# Minibinder variants against a bacterial sensory rhodopsin transducer

Target sequence: MKKMIPDCYWPDSANGAYVSHEAVCVLNTNVDEVTVKLTLYFEDRAPLGGYRVKVPGERTKHIRLDKLLNENGDPIPKATPYAMVVECDKEVGIQYTRVDTTQADLAIATTMV

Starting binder: GINERFELTDADEFAEKIRLARRIFREAALSGDTPGVNLILILRNPDSGPYDVPQSLIDELDRLQ

In silico complex, binder last:
Amino acid sequence: MKKMIPDCYWPDSANGAYVSHEAVCVLNTNVDEVTVKLTLYFEDRAPLGGYRVKVPGERTKHIRLDKLLNENGDPIPKATPYAMVVECDKEVGIQYTRVDTTQADLAIATTMV
Amino acid sequence: GINERFELTDADEFAEKIRLARRIFREAALSGDTPGVNLILILRNPDSGPYDVPQSLIDELDRLQ
Repeated sequence: MKKMIPDCYWPDSANGAYVSHEAVCVLNTNVDEVTVKLTLYFEDRAPLGGYRVKVPGERTKHIRLDKLLNENGDPIPKATPYAMVVECDKEVGIQYTRVDTTQADLAIATTMV
Repeated sequence: GINERFELTDADEFAEKIRLARRIFREAALSGDTPGVNLILILRNPDSGPYDVPQSLIDELDRLQ
């Protein structure tokens, strides 16, 4: 399975204590555990990989992208437009969410992938 | 697909919309039929100052993400 999320972004600011962030939610309906791999693509630099998350069989997992580090300890860069490729050896459900707290209003956008 | 935009001023109503969204997305994923479901939810802050998101709403958001 391979899914592409062409437009990802999280600001480096917040209007209050609740910070802006993104999340990827994974639904694994398979009996076995899966590994979900994320690769970031940018407008002006080489892709950044090595983001891996295990999701137990017959479970869901909510992945906070603002807390995610790759195998080298790199965070997903703030305030940088990117696209994301999500890969898994088996079919899983994928949902992508943005939470924007940079304004007086709280804004949330969420979509099936 | 479904493309919806909600603007709310009440945090409890906002949390209800989040719970409904979670159910709809879960059902779409389980059916294997993923119509283009896209939701935009805006909670208006009447004071225009820093918004201290209530913990009950943070708890619902943590269940979404």

All structures and binding effects described here are computed, not measured.

## Helix 2 and the target's loops

The first candidate carries R63A in binder helix 2, where the backbone of R63 hydrogen-bonds to target H62. Applied to the starting design, the mutation is predicted to be binding-neutral. A63 only grazes H62, and the arginine side chain appears dispensable. The starting design remains the template, the best design so far.

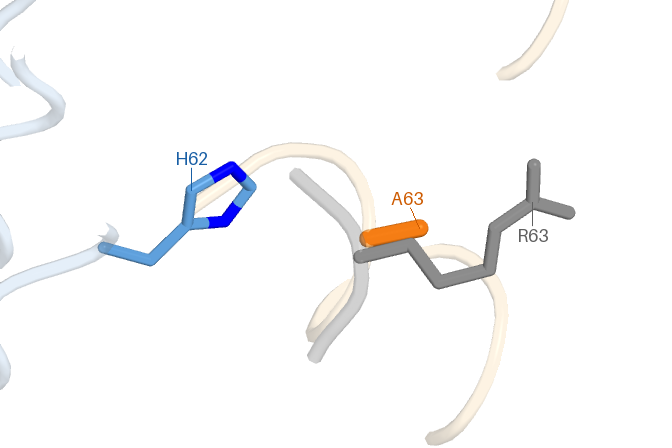
R63A beside target H62, with the old side chain gray, the new one orange and the target blue. Throughout, dashed lines are the polar contacts of just the one model drawn; the text counts only contacts that most of the models share.

R44V changes a residue in binder strand 2 that forms a salt bridge with target D105. The predicted outcome for binding is a decline, and R44 stays. The candidate has no reliable pose, but a short, neutral valine presumably cannot replace the pairing with aspartate.

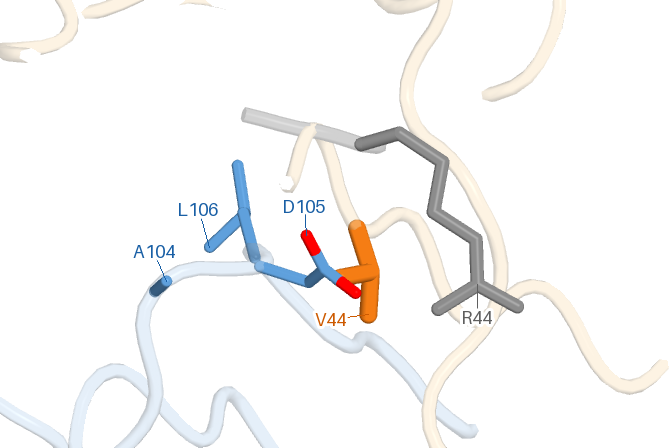
R44V laid onto the template's pose, near target A104, D105 and L106.

L61R replaces a helix 2 leucine that rests against target Y18 and I108. Following the mutation, the modelled complex is less stable, so the template stands. No dependable pose emerges; placing a charge against these largely nonpolar side chains is a likely cost.

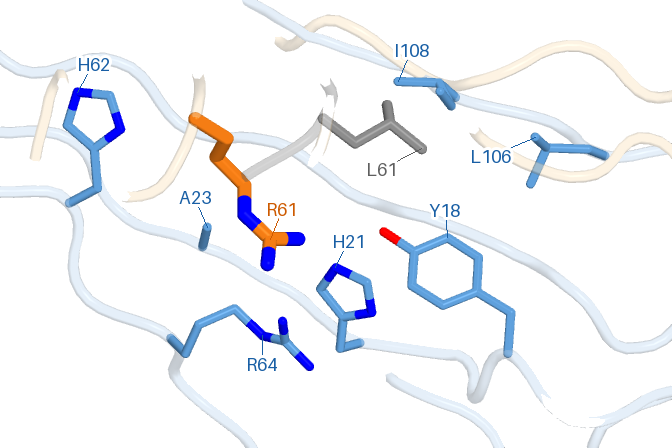
L61R laid onto the template's pose, among target residues including Y18, R64 and I108.

G49S alters a binder loop glycine whose backbone hydrogen-bonds to target N15. The mutation strongly favors predicted binding and enters the template. S49 itself only brushes target A104, but the contacts around it shift. Binder Y51 moves its backbone hydrogen bond from target N15 to A104, binder I58 meets target A17, and binder N45 loses its packing on A104 and its backbone bond to target D105. Serine is less flexible than glycine and may settle the loop into a better-fitting shape.

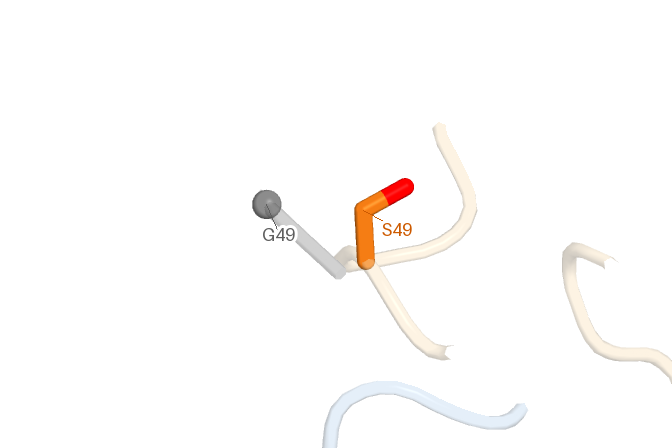
G49S, with the old binder laid onto the new pose.

## Helix 1 and the paired strands

I18R changes a helix 1 isoleucine lying against target I108. The computed outcome is a steep decline in binding, and I18 is retained. The candidate cannot be placed with confidence, possibly because a long, charged side chain disrupts a hydrophobic contact.

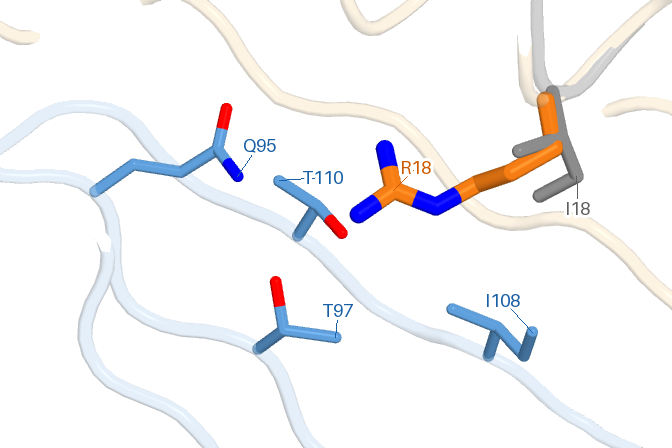
I18R with target Q95, T97, I108 and T110.

L39I sits in strand 2, where L39 pairs backbone to backbone with target T110. Following L39I, the modelled complex is more stable, and the mutation is carried forward. I39 makes the same hydrogen bond, so the contacts do not explain the gain. The preference of β-branched residues for strands may contribute.

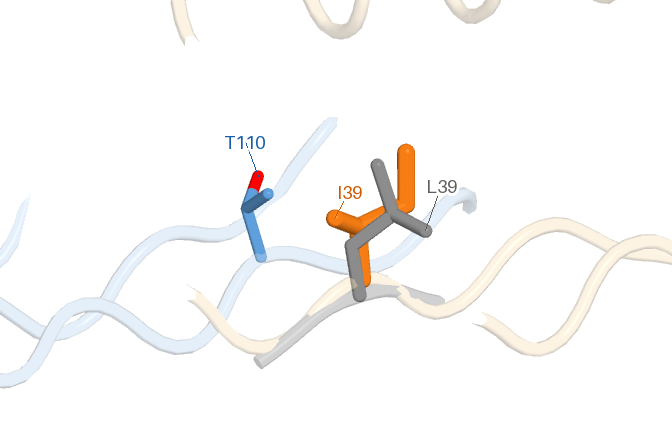
L39I beside target T110.

F25M replaces a helix 1 ring that contacts target Q95, T110, T111 and M112. Applied to the template, it favors predicted binding and is adopted. M25 keeps those partners. Binder I18 and T34 gain packing on target I108 and M112 respectively, and binder N38 hydrogen-bonds to T111, while binder L61 leaves I108. Flexible methionine may fill the site while letting its neighbors settle closer.

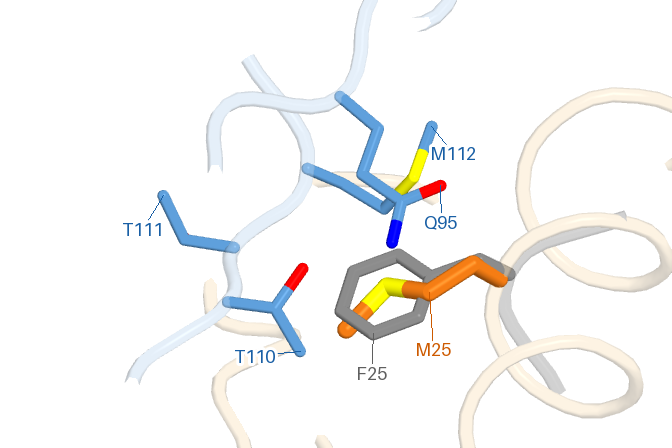
F25M against target Q95, T110, T111 and M112.

L43P alters a strand 2 leucine that meets target L106 through both packing and a backbone hydrogen bond. The expected outcome is a large drop in binding, and the mutation is discarded. There is no trustworthy pose, but proline lacks an amide hydrogen and probably breaks the strand pairing.

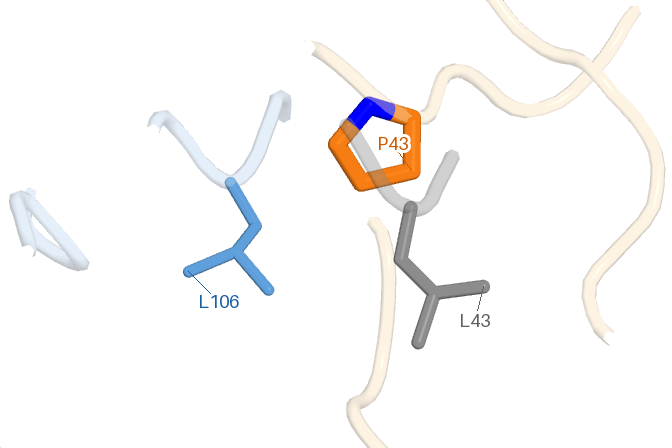
L43P beside target L106.

## Around target I108

L61I returns to helix 2, where L61 now touches only target Y18. The modelled complex is about equally stable, so L61 stays. I61 reaches both Y18 and target I108, and binder L64 gains contacts with target Q95 and T110. Losses elsewhere, including binder I18 on I108 and the bond from binder R22 to target H62, may offset this. The position seems to accept another aliphatic residue more readily than arginine.

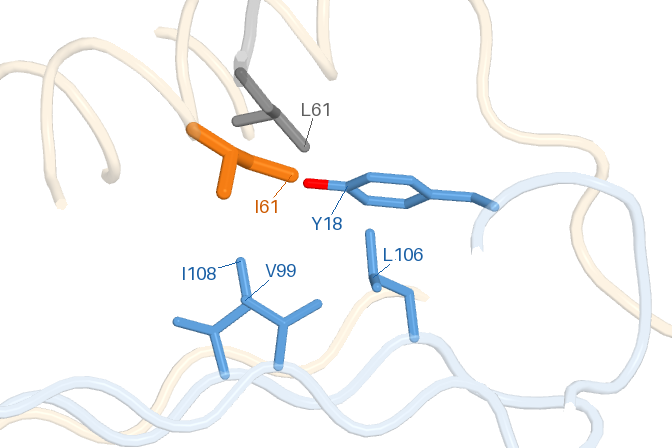
L61I with target Y18, V99, L106 and I108.

I40L changes a strand 2 residue in only marginal contact with target I108 and A109. It is computed to be binding-neutral and is not adopted. L40 packs against A109 and binder L61 regains I108, while binder I42 loses target A107. The exchange of contacts appears roughly even.

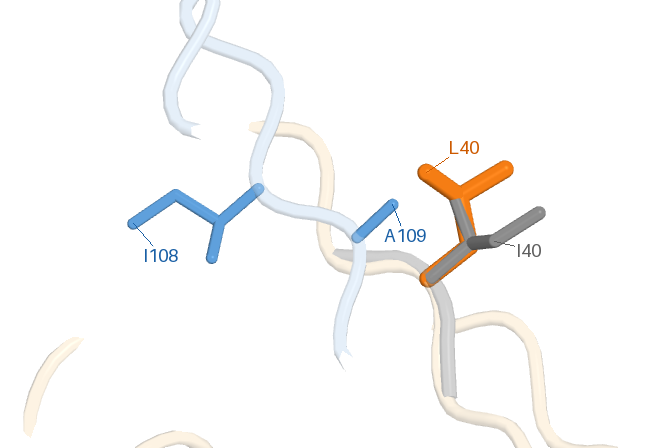
I40L beside target I108 and A109.

## The ends of the strand pair: target M112, D105 and L106

V37F replaces a strand 2 valine that packs against target M112 and hydrogen-bonds through its backbone to target T111 and M112. The predicted outcome is a sharp decline in binding, and V37 stays. F37 preserves the hydrogen bonds but loses the packing, although binder L61 regains target I108. The ring is probably too bulky to sit where valine does.

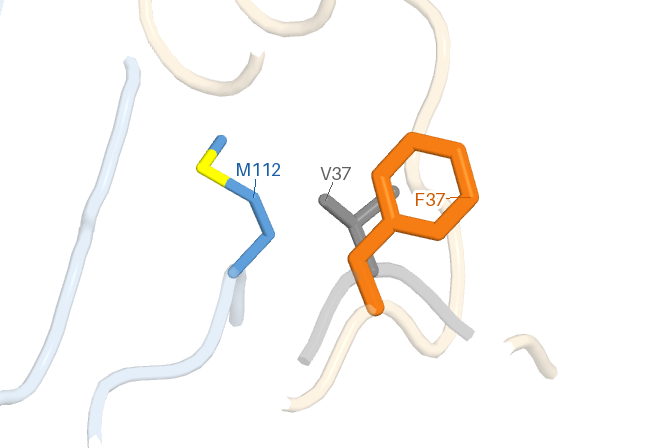
V37F beside target M112.

A28Y enlarges a helix 1 alanine that just reaches target M112. Following the mutation, the modelled complex is less stable, and the template is unchanged. Y28 finds no lasting target contact; binder T34 loses M112, while binder L61 regains target I108. Tyrosine may crowd the residues around M112.

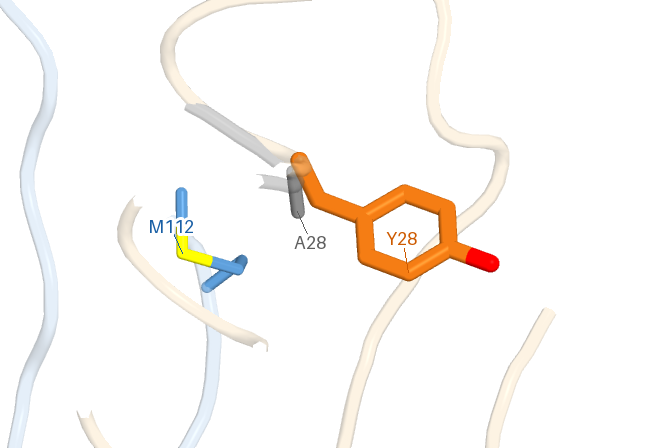
A28Y near target M112.

R44K exchanges the arginine that packs against and forms a salt bridge with target D105. Applied to the template, it disfavors predicted binding and is dropped. K44 keeps both interactions, and binder N45 and Y51 gain hydrogen bonds to the target's loops. However, binder I18, R22 and L43 lose contacts with target I108, H62 and L106 respectively. Charge alone seems insufficient, and arginine's longer reach may matter.

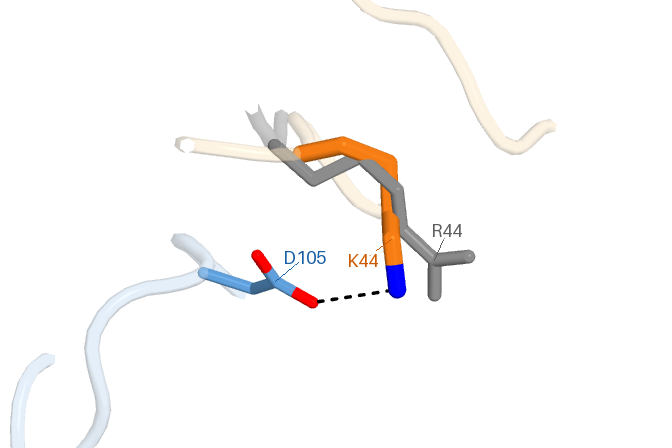
R44K beside target D105.

L43Y puts a ring in place of the leucine that packs and pairs with target L106. The computed outcome for binding is a decline, so L43 remains. Y43 holds both contacts, but despite some gains elsewhere, binder F14, I18 and R22 lose target L106, I108 and H62 respectively. Tyrosine may displace helix 1, a milder disturbance than proline's likely effect on the backbone.

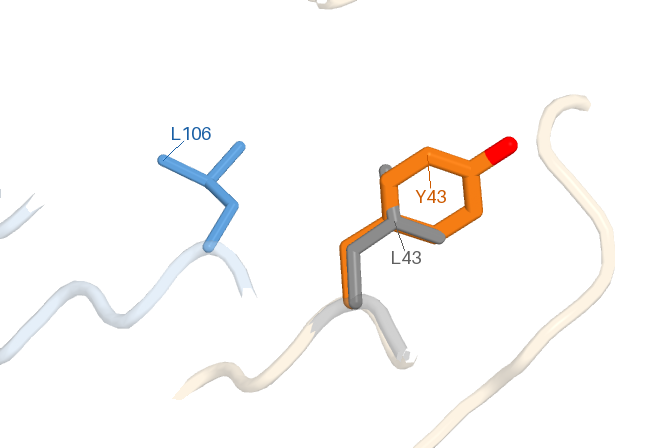
L43Y beside target L106.

T34M lengthens a binder loop residue that leans on target M112. Following T34M, the modelled complex is far less stable, and the mutation is set aside. M34 has no persistent target contact, and binder F14, I18 and R22 lose the same partners as in the previous candidate, while binder N45, Y51 and L61 gain contacts. The longer chain may fit poorly and shift the binder.

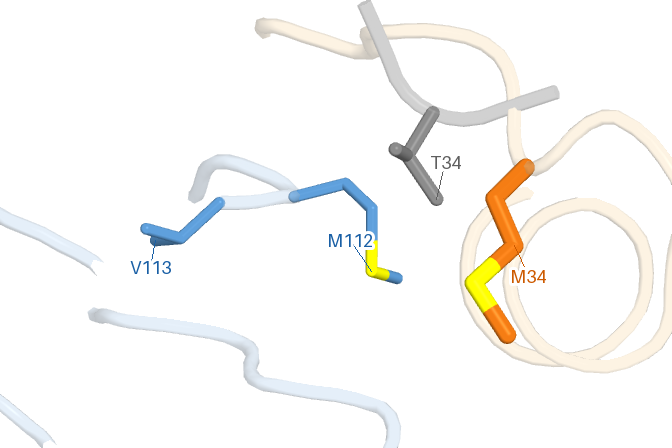
T34M near target M112 and V113.

M25V shortens the helix 1 side chain spanning target Q95, T110, T111 and M112. It strongly disfavors predicted binding, and M25 is kept. V25 still touches Q95 and M112 but misses both threonines, and among other shifts binder I18 loses target I108. Valine probably lacks the reach that methionine and phenylalanine share, and its branching suits a helix poorly.

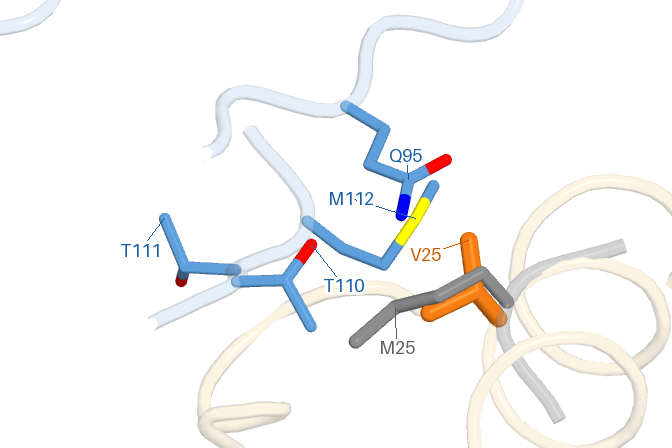
M25V with target Q95, T110, T111 and M112.

T34S removes a methyl group from the loop threonine resting on target M112. The predicted outcome is essentially no change in binding, and T34 stays. S34 makes no steady contact with the target. That packing therefore seems dispensable, which suggests that the cost of T34M comes from methionine's size or character.

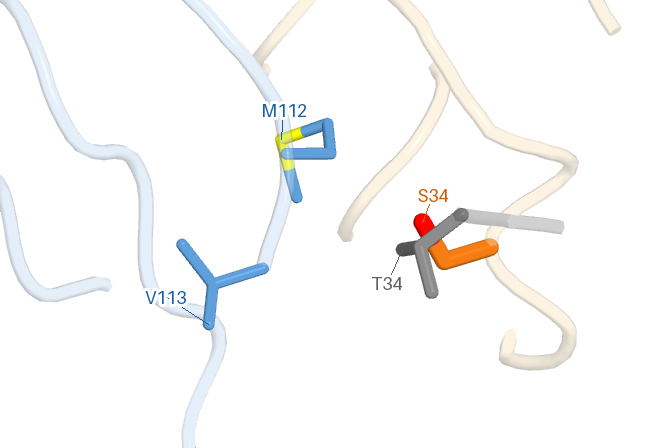
T34S near target M112 and V113.

## The whole interface

The best design is G49S + L39I + F25M, predicted to bind far better than the start, with a confidently modelled interface.

Final binder: GINERFELTDADEFAEKIRLARRIMREAALSGDTPGVNIILILRNPDSSPYDVPQSLIDELDRLQ

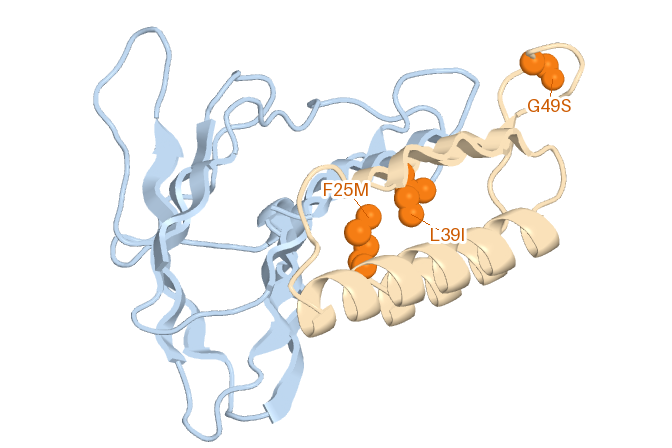
The final complex, with the target pale blue, the binder pale orange and the side chains of G49S + L39I + F25M as orange spheres.

The predictions favor a binder strand whose positions 37, 39, 41 and 43 pair with the backbone of target M112, T110, I108 and L106. Along this strand they prefer compact valine at 37, isoleucine over leucine at 39, and leucine at 43. At binder position 44, arginine serves target D105 better than lysine or valine.

Around the strand, they favor hydrophobic side chains from the binder's helices: isoleucine at 18 against target I108, long and flexible methionine at 25 across target Q95 and T110 to M112, and leucine or isoleucine at 61 against target Y18. In the binder's loops, serine is preferred to glycine at 49, and a small polar residue suits 34. Binder positions 40 and 63 tolerate the substitutions tried.

The predictions argue against arginine at binder positions 18 and 61, proline at 43, valine at 25, and added bulk at 28, 34, 37 or 43.